# Designing a minibinder against a bacterial DUF2158 protein

The starting design is a 64-residue minibinder that lies against a bacterial DUF2158 domain-containing protein, pairing its strands with the target's.

Target sequence: MKHADFQIGTEFFTAAGRWRCTDVGTRVIVAISLEPRETVCQWTDAKGERVQETFISDDPLDLIGLPYSVAELVFDEYDLAGCSTG

Starting binder: GKTYRIAPYEKPGRILLEFYEGKNRIAAFKITVRKDKKTGNYFLTFFKDVLDLVDYDLIVNFLQ

Structure prediction before any mutation:
Amino acid sequence: MKHADFQIGTEFFTAAGRWRCTDVGTRVIVAISLEPRETVCQWTDAKGERVQETFISDDPLDLIGLPYSVAELVFDEYDLAGCSTG
Amino acid sequence: GKTYRIAPYEKPGRILLEFYEGKNRIAAFKITVRKDKKTGNYFLTFFKDVLDLVDYDLIVNFLQ
């Protein structure tokens, strides 16, 4: 695929599975994974100790922005060659 | 060796992490950042496969 093929909401595939475009930059696109993925949340507790939780990002509400509660990935012009409509 | 770069993304509550091997960018992620108004704590949310690359203190210091 090429940059011009993408708009917010465009679904596409790579070797890592299915994605949905969440933003279109000047020369990049941004997407979230629609596959279940292990996700980490880190913070510092009241004692100043680092804490983390791990969970699977399969909640449909996590996939409805904004803001998304999971990380989004940036695809540059070289990454787009590996994208397909399925 | 591997290095990384932190930059603000266009909207509040997001940062861009870029990971390099030499001069080649091998990955880029946006990390969701939420600040608890009551405690002032930052919560960073990211995929576990980049856990070894994320440095909580470095990222929080960048946001300040």

Binder strand 3 makes backbone hydrogen bonds with target Glu72 and Val74, and strand 4 does so with target Val40 and Gln42. Aromatic side chains pack alongside, while salt bridges link binder Lys48, Asp49 and Asp57 to target Glu38, Arg37 and Arg50, respectively.

All structures and binding effects here are computed, and none has been tested experimentally. Each design is compared with the parent, the best design up to that point, and every swap is in the binder.

## Design 1

We begin with p.Lys37Pro in a loop, p.Val50Ala in helix 1 and p.Leu58Glu in helix 2. None of the old residues holds a steady target contact. With these installed, the binder is predicted to be superior, and it becomes the parent.

The new residues also stay clear, but binder Glu10 moves from unfavorable proximity to target Asp23 toward Gly25 and Thr26. The benefit is presumably indirect and cannot be assigned to one swap.

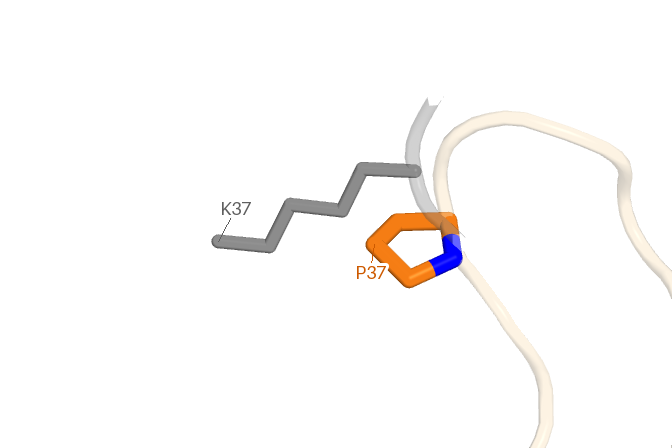
The site of p.Lys37Pro, with no target residue in range; close-ups show old side chains in gray, new ones in orange and target residues in blue. The close-ups each come from a single predicted structure, whose polar contacts are dashed; a bond that most other predictions lack is treated as absent in the text.

## Design 2

The swap p.Ala7Val enlarges a strand 1 residue with no lasting target contact. It leaves predicted affinity about as it is, and the parent stays.

Valine does not engage the target either, which may explain the indifference.

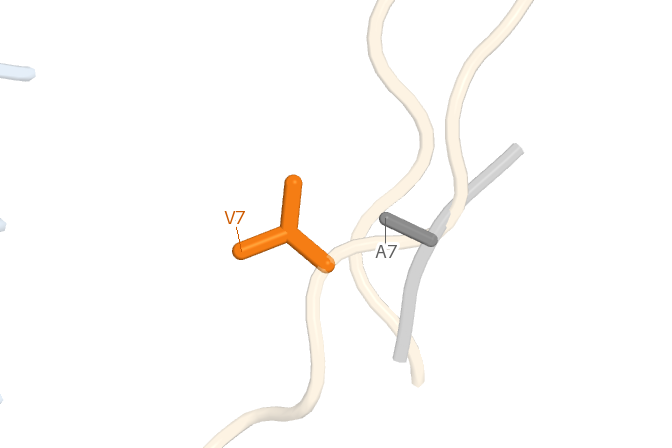
The site of p.Ala7Val, with no target residue close enough to draw.

## Design 3

Next, p.Ala27Pro replaces a loop residue that has no steady hold on the target. The computed verdict is strongly stabilizing for binding, so this becomes the parent.

Proline adds no contact itself. However, binder Tyr9 now packs against target Val74, and binder Leu16 against target Val30 and Glu72, while Tyr9 and Glu10 give up hydrogen bonds. Proline restricts the backbone and may settle the neighboring strands into better packing.

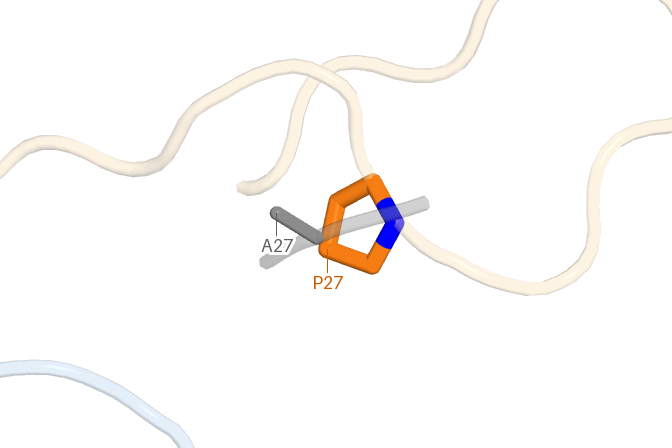
The site of p.Ala27Pro, with no target residue in range.

## Design 4

In the same region, p.Asn24Asp charges a loop residue that does not engage the target. With it installed, the binder is expected to be far inferior.

Aspartate makes no steady contact, yet the packing just gained by binder Tyr9 and Leu16 disappears. An altered loop shape is plausible, though the contacts do not establish the cause.

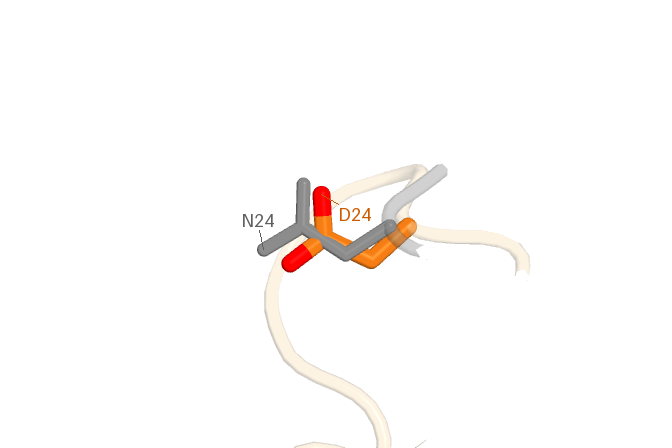
The site of p.Asn24Asp, old binder overlaid on the new pose, with no target residue in range.

## Design 5

Here we combine p.Thr32Arg in strand 3 with p.Thr45Glu in strand 4. The threonines hydrogen-bond to the target backbone at Glu72 and Tyr68, respectively, and Thr45 also packs against target Val70 and Ala71. Predicted affinity weakens sharply.

The pose shifts: Arg32 pairs with target Asp62, and Glu45 meets target Thr39 and Phe55. Long, charged side chains probably fit poorly where short ones bonded to backbone.

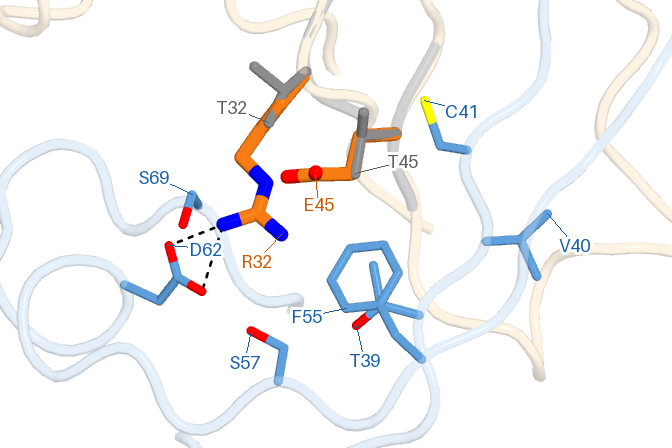
p.Thr45Glu and p.Thr32Arg near target Thr39, Phe55, Asp62 and Ser69, with the old binder overlaid on the new pose.

## Design 6

Strand 4 receives p.Phe43Met, p.Thr45Leu and p.Phe46Leu. Phe43 rests on target Cys41, Trp43 and Tyr68, Thr45 bonds to the Tyr68 backbone, and Phe46 covers target Val40 and Gln42. The modelled verdict is strongly destabilizing for binding.

Met43 retains only target Trp43, Leu45 packs but loses the hydrogen bond, and Leu46 keeps only its backbone pairing. Hydrophobicity alone seems insufficient here.

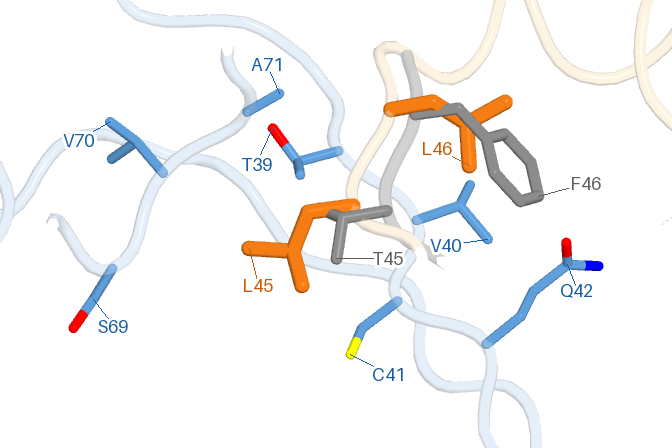
p.Thr45Leu and p.Phe46Leu beside target Val40, Cys41, Gln42, Val70 and Ala71.

## Design 7

In strand 1, p.Tyr9Leu replaces a ring lying against target Val28 and Val74. With leucine installed, the binder is predicted to be inferior.

Leu9 reaches only target Val30, and binder Lys11 loses its salt bridge to target Asp23. The smaller side chain probably cannot span this valine patch.

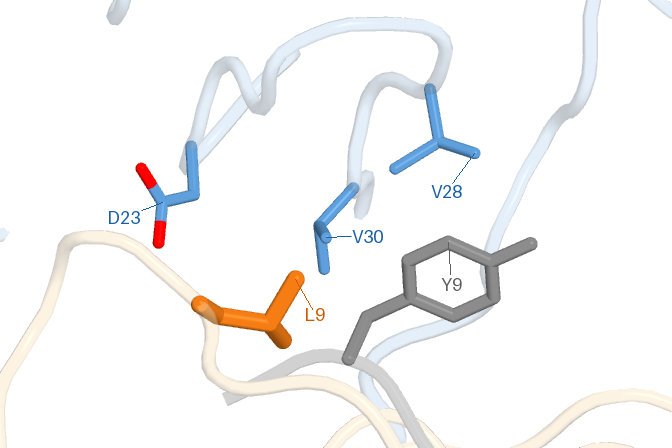
p.Tyr9Leu near target Asp23, Val28 and Val30, with the old binder overlaid on the new pose.

## Design 8

This design pairs p.Leu16Lys with p.Asn41Leu. Leu16, in strand 2, packs against target Val30, Glu72 and Val74, while Asn41, in strand 4, bonds to the backbone of target Thr44. Expected affinity falls steeply.

Lys16 retains only Val74, and Leu41 merely grazes Thr44. Either a charge on the nonpolar patch or the missing hydrogen bond could be responsible.

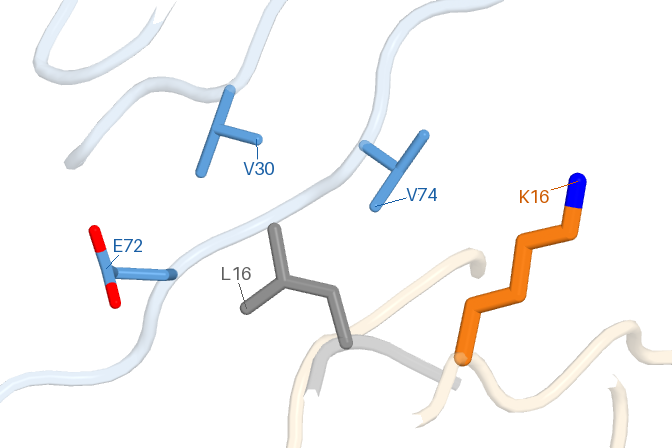
p.Leu16Lys beside target Val30, Glu72 and Val74.

## Design 9

The swap p.Glu18Ile removes a strand 2 acid that touches target Val74 and sits near the negative Asp76 and Asp79. The computed verdict is roughly neutral, so the parent stays.

Isoleucine keeps the Val74 contact without the repulsion. Removing that charge is apparently not enough to help.

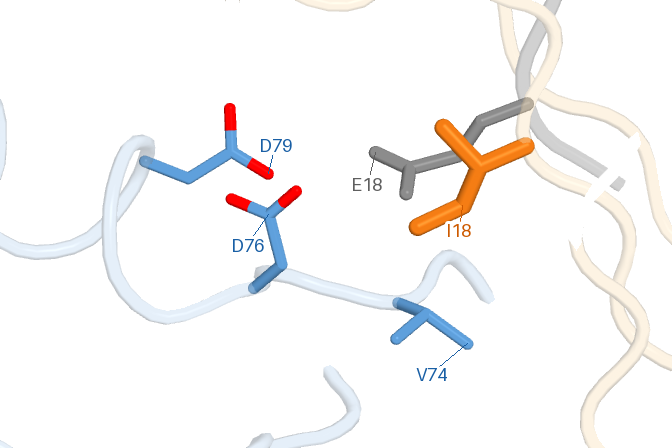
p.Glu18Ile beside target Val74, Asp76 and Asp79.

## Design 10

Now p.Phe43Leu and p.Phe46Arg replace the rings covering target Cys41, Trp43 and Tyr68, and target Val40 and Gln42. With both installed, the binder is predicted to be far inferior.

No reliable binding arrangement emerges, so new contacts cannot be read. As in design 6, losing both rings may undermine strand 4.

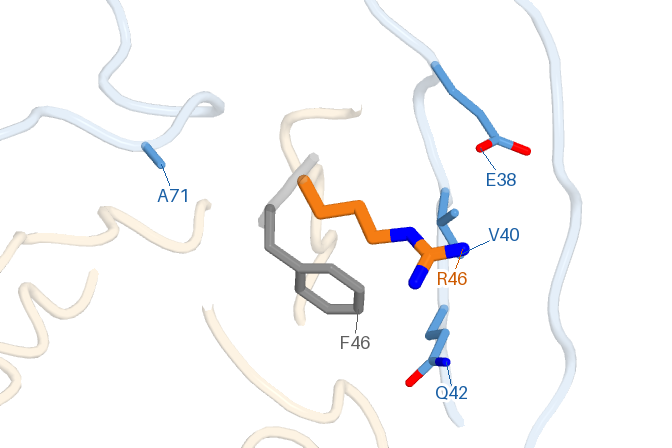
p.Phe46Arg with target Glu38, Val40, Gln42 and Ala71.

## Design 11

Here p.Ala7Val and p.Asn24Asp, both at positions without steady contacts, join p.Phe43Arg, whose old ring meets target Cys41, Trp43 and Tyr68. Modelled affinity weakens greatly.

Arg43 keeps Cys41 and Trp43 but loses Tyr68. Since p.Asn24Asp alone carries a large predicted penalty, we cannot single out arginine.

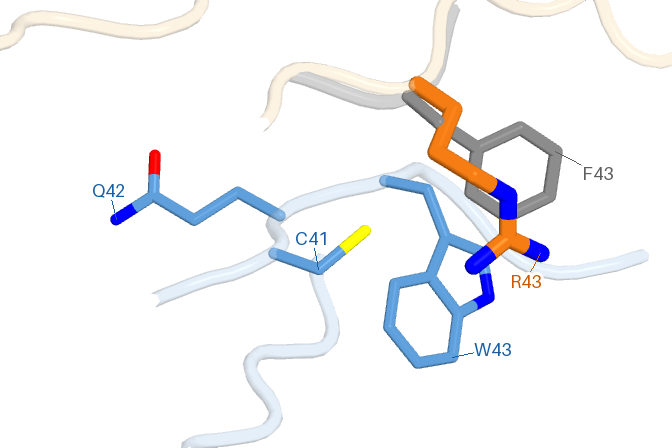
p.Phe43Arg beside target Cys41, Gln42 and Trp43, with the old binder overlaid on the new pose.

## Design 12

The swaps are p.Leu16Val, p.Arg34Ser and p.Tyr56Arg. Leu16 covers target Val30, Glu72 and Val74. Arg34, in strand 3, touches target Tyr68 and bonds to the Val70 backbone. Tyr56, in helix 2, lies against target Gln42, Trp43 and Arg50. The predicted verdict is strongly destabilizing for binding.

Val16 loses target Val30, and Ser34 loses the backbone bond. Arg56 gains hydrogen bonds but brings positive charge beside target Arg50. Each change could contribute.

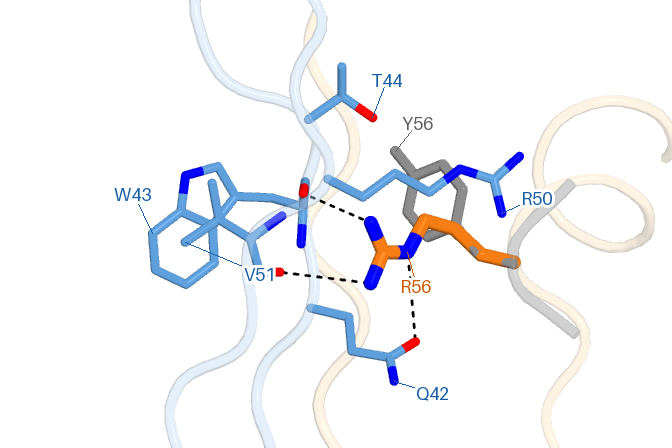
p.Tyr56Arg among target Gln42, Trp43, Arg50 and Val51.

## Design 13

This design combines p.Ala7Val, at a position with no steady contact, and p.Glu18Ser, replacing the acid near target Val74, Asp76 and Asp79. With these installed, the binder is expected to be superior, and it becomes the parent.

Ser18 only brushes Val74, while binder Tyr9 bonds to target Asp23 and binder Lys11 gains a salt bridge with target Glu72. Given the neutral designs 2 and 9, a small, uncharged residue at 18 may be what helps, although serine is never tested without Val7.

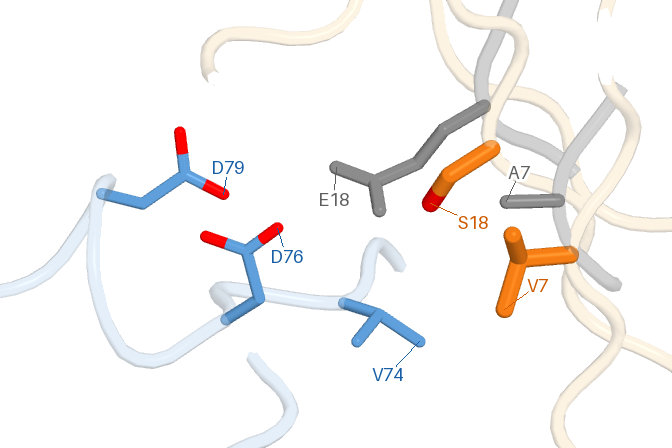
p.Glu18Ser and p.Ala7Val, with target Val74, Asp76 and Asp79.

## Design 14

We take p.Phe43Ile, p.Phe46His and p.Phe47Glu together. Phe43 and Phe46 cover the target's Val40 to Trp43 stretch, and Phe47 nestles among target Trp19, Ser33, Arg37, Ala71 and Leu73. Predicted affinity drops sharply.

Ile43 touches only target Trp43, and His46 bonds to target Gln42. Glu47 pairs with target Arg37, but binder Asp49 loses that same partner. The new polar contacts seem poor compensation for aromatic packing.

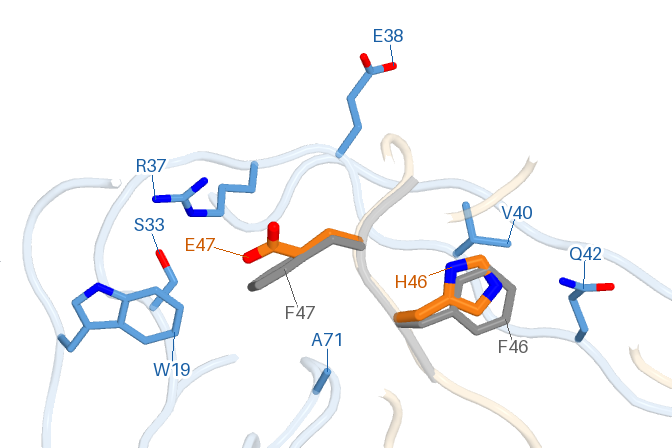
p.Phe47Glu and p.Phe46His near target Trp19, Arg37, Val40, Gln42 and Ala71.

## Design 15

The swap p.Tyr9Glu replaces a residue now bonded to target Asp23 and packed against Gly25, Val28, Val30 and Val74. The computed verdict is strongly destabilizing for binding.

Glutamate just skims Gly25 and Val28. Together with the leucine result, this suggests that the patch favors a broad ring and tolerates an acid especially poorly.

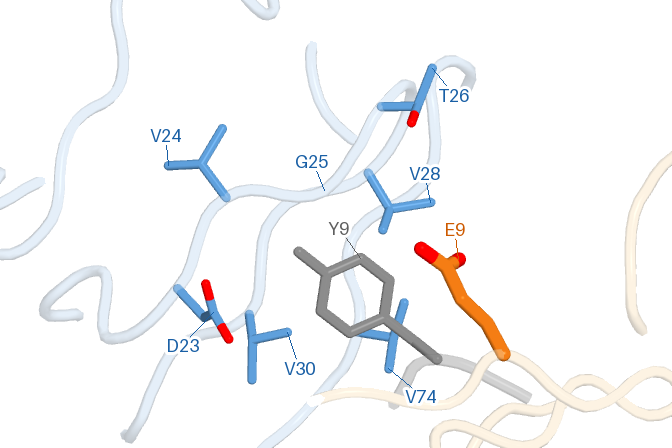
p.Tyr9Glu near target Asp23, Gly25, Val28, Val30 and Val74.

## Design 16

In strand 2, p.Tyr20Met replaces a tyrosine hydrogen-bonded to target Asp76. With methionine installed, the binder is predicted to be inferior.

Met20 finds no steady partner, and binder Tyr9 slips off target Val30 and Val74. The hydroxyl probably helps anchor this edge.

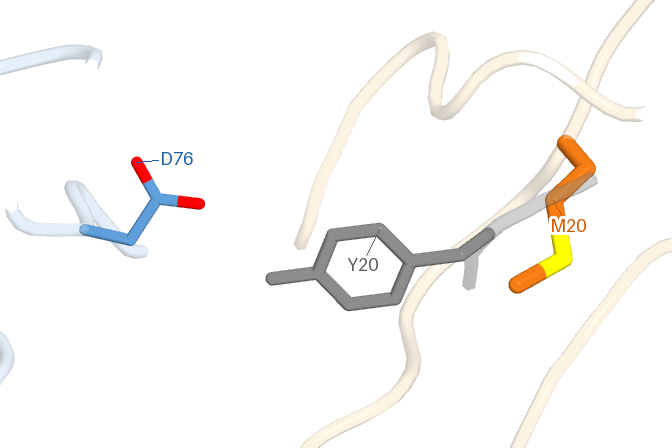
p.Tyr20Met beside target Asp76.

## Design 17

Next come p.Lys30Arg and p.Phe46Asp. Lys30, in strand 3, lies along target Leu73 and Val74 and pairs with Asp79, while Phe46 covers target Val40 and Gln42. Expected affinity weakens greatly.

Arg30 preserves most of lysine's interactions, whereas Asp46 retains only backbone pairing. The lost ring is the likelier cause, though neither swap is isolated.

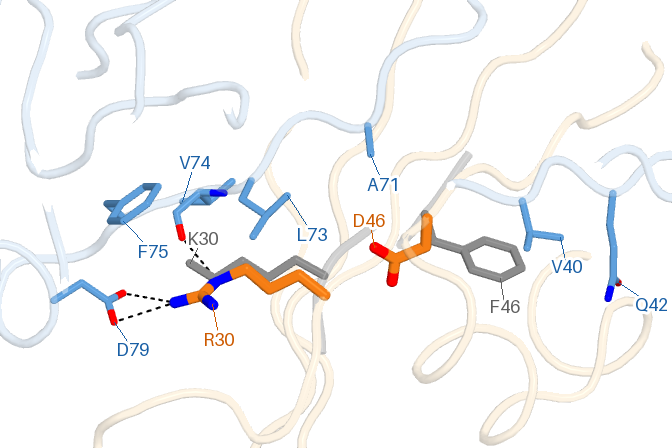
p.Lys30Arg and p.Phe46Asp with target Val40, Gln42, Leu73, Val74 and Asp79.

## Design 18

Here the swaps are p.Thr32Val, p.Asn41Gly and p.Lys48Glu. Thr32 and Asn41 bond to the target backbone at Glu72 and Thr44, and Lys48, in helix 1, forms a salt bridge with target Glu38. The modelled verdict is strongly destabilizing for binding.

Val32 still engages Glu72, Gly41 loses contact, and Glu48 sets acid against acid. That reversal is a plausible contributor, alongside lost packing at binder Tyr9.

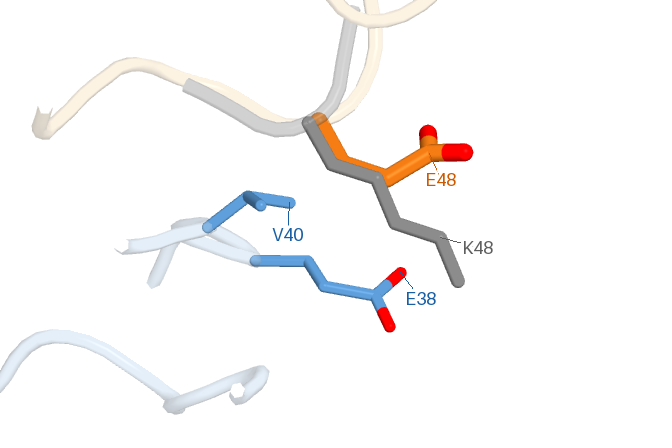
p.Lys48Glu beside target Glu38 and Val40.

## Design 19

This design carries p.Tyr9His, p.Arg34Ala and p.Asp49Tyr. Tyr9 spans the target's valine patch, Arg34 bonds to the target backbone at Pro67 and Val70, and Asp49, in helix 1, pairs with target Arg37. With these installed, the binder is predicted to be far inferior.

His9 turns to target Glu72, Ala34 hardly reaches target Tyr68, and Tyr49 holds no contact. These separate losses probably add up.

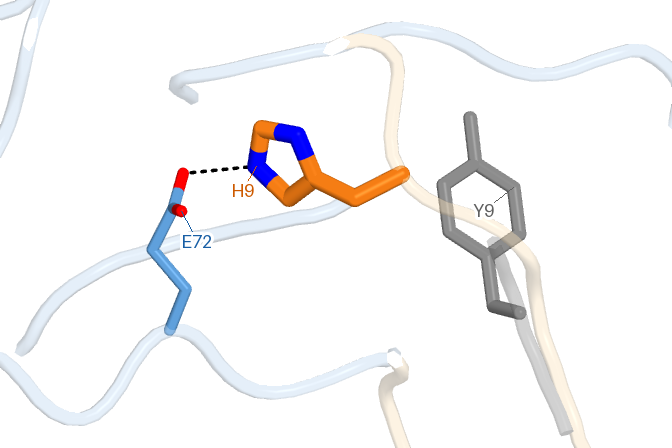
p.Tyr9His beside target Glu72, with the old binder overlaid on the new pose.

## The resulting binder

Design 13 is the best overall, with a confidently modelled interface and far better predicted binding than the start. It carries p.Ala7Val, p.Glu18Ser, p.Ala27Pro, p.Lys37Pro, p.Val50Ala and p.Leu58Glu.

Final binder: GKTYRIVPYEKPGRILLSFYEGKNRIPAFKITVRKDPKTGNYFLTFFKDALDLVDYDEIVNFLQ

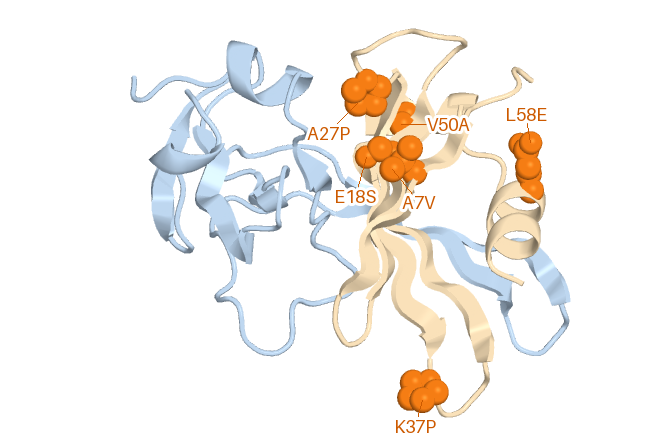
The final complex, with the target in pale blue, the binder in pale orange and side chains that differ from the start as orange spheres.

## What this target wants

The predictions favor strand pairing along target Val40 to Gln42, backed by aromatic binder residues: Phe43 against target Trp43, Phe46 over target Val40, and Phe47 near target Trp19 and Leu73. The target's Val28, Val30 and Val74 patch favors binder Tyr9, with nonpolar Leu16 alongside.

Around this core, the models favor hydrogen-bonding side chains at binder Tyr20, Thr32, Arg34, Asn41 and Thr45. They also favor complementary charges: binder Lys11, Lys30 and Lys48 facing target acids, and binder Asp49 and Asp57 facing target arginines. Apart from Tyr9 and Tyr20, these preferences rest on combined swaps or modelled contacts alone.

The predicted gains come from positions with little or no direct contact, most clearly Pro27, and from small, uncharged Ser18 together with Val7. The predictions argue against stripping away the aromatic rings, putting charges on nonpolar patches, placing like charges beside target Glu38 or Arg50, and introducing aspartate at binder position 24.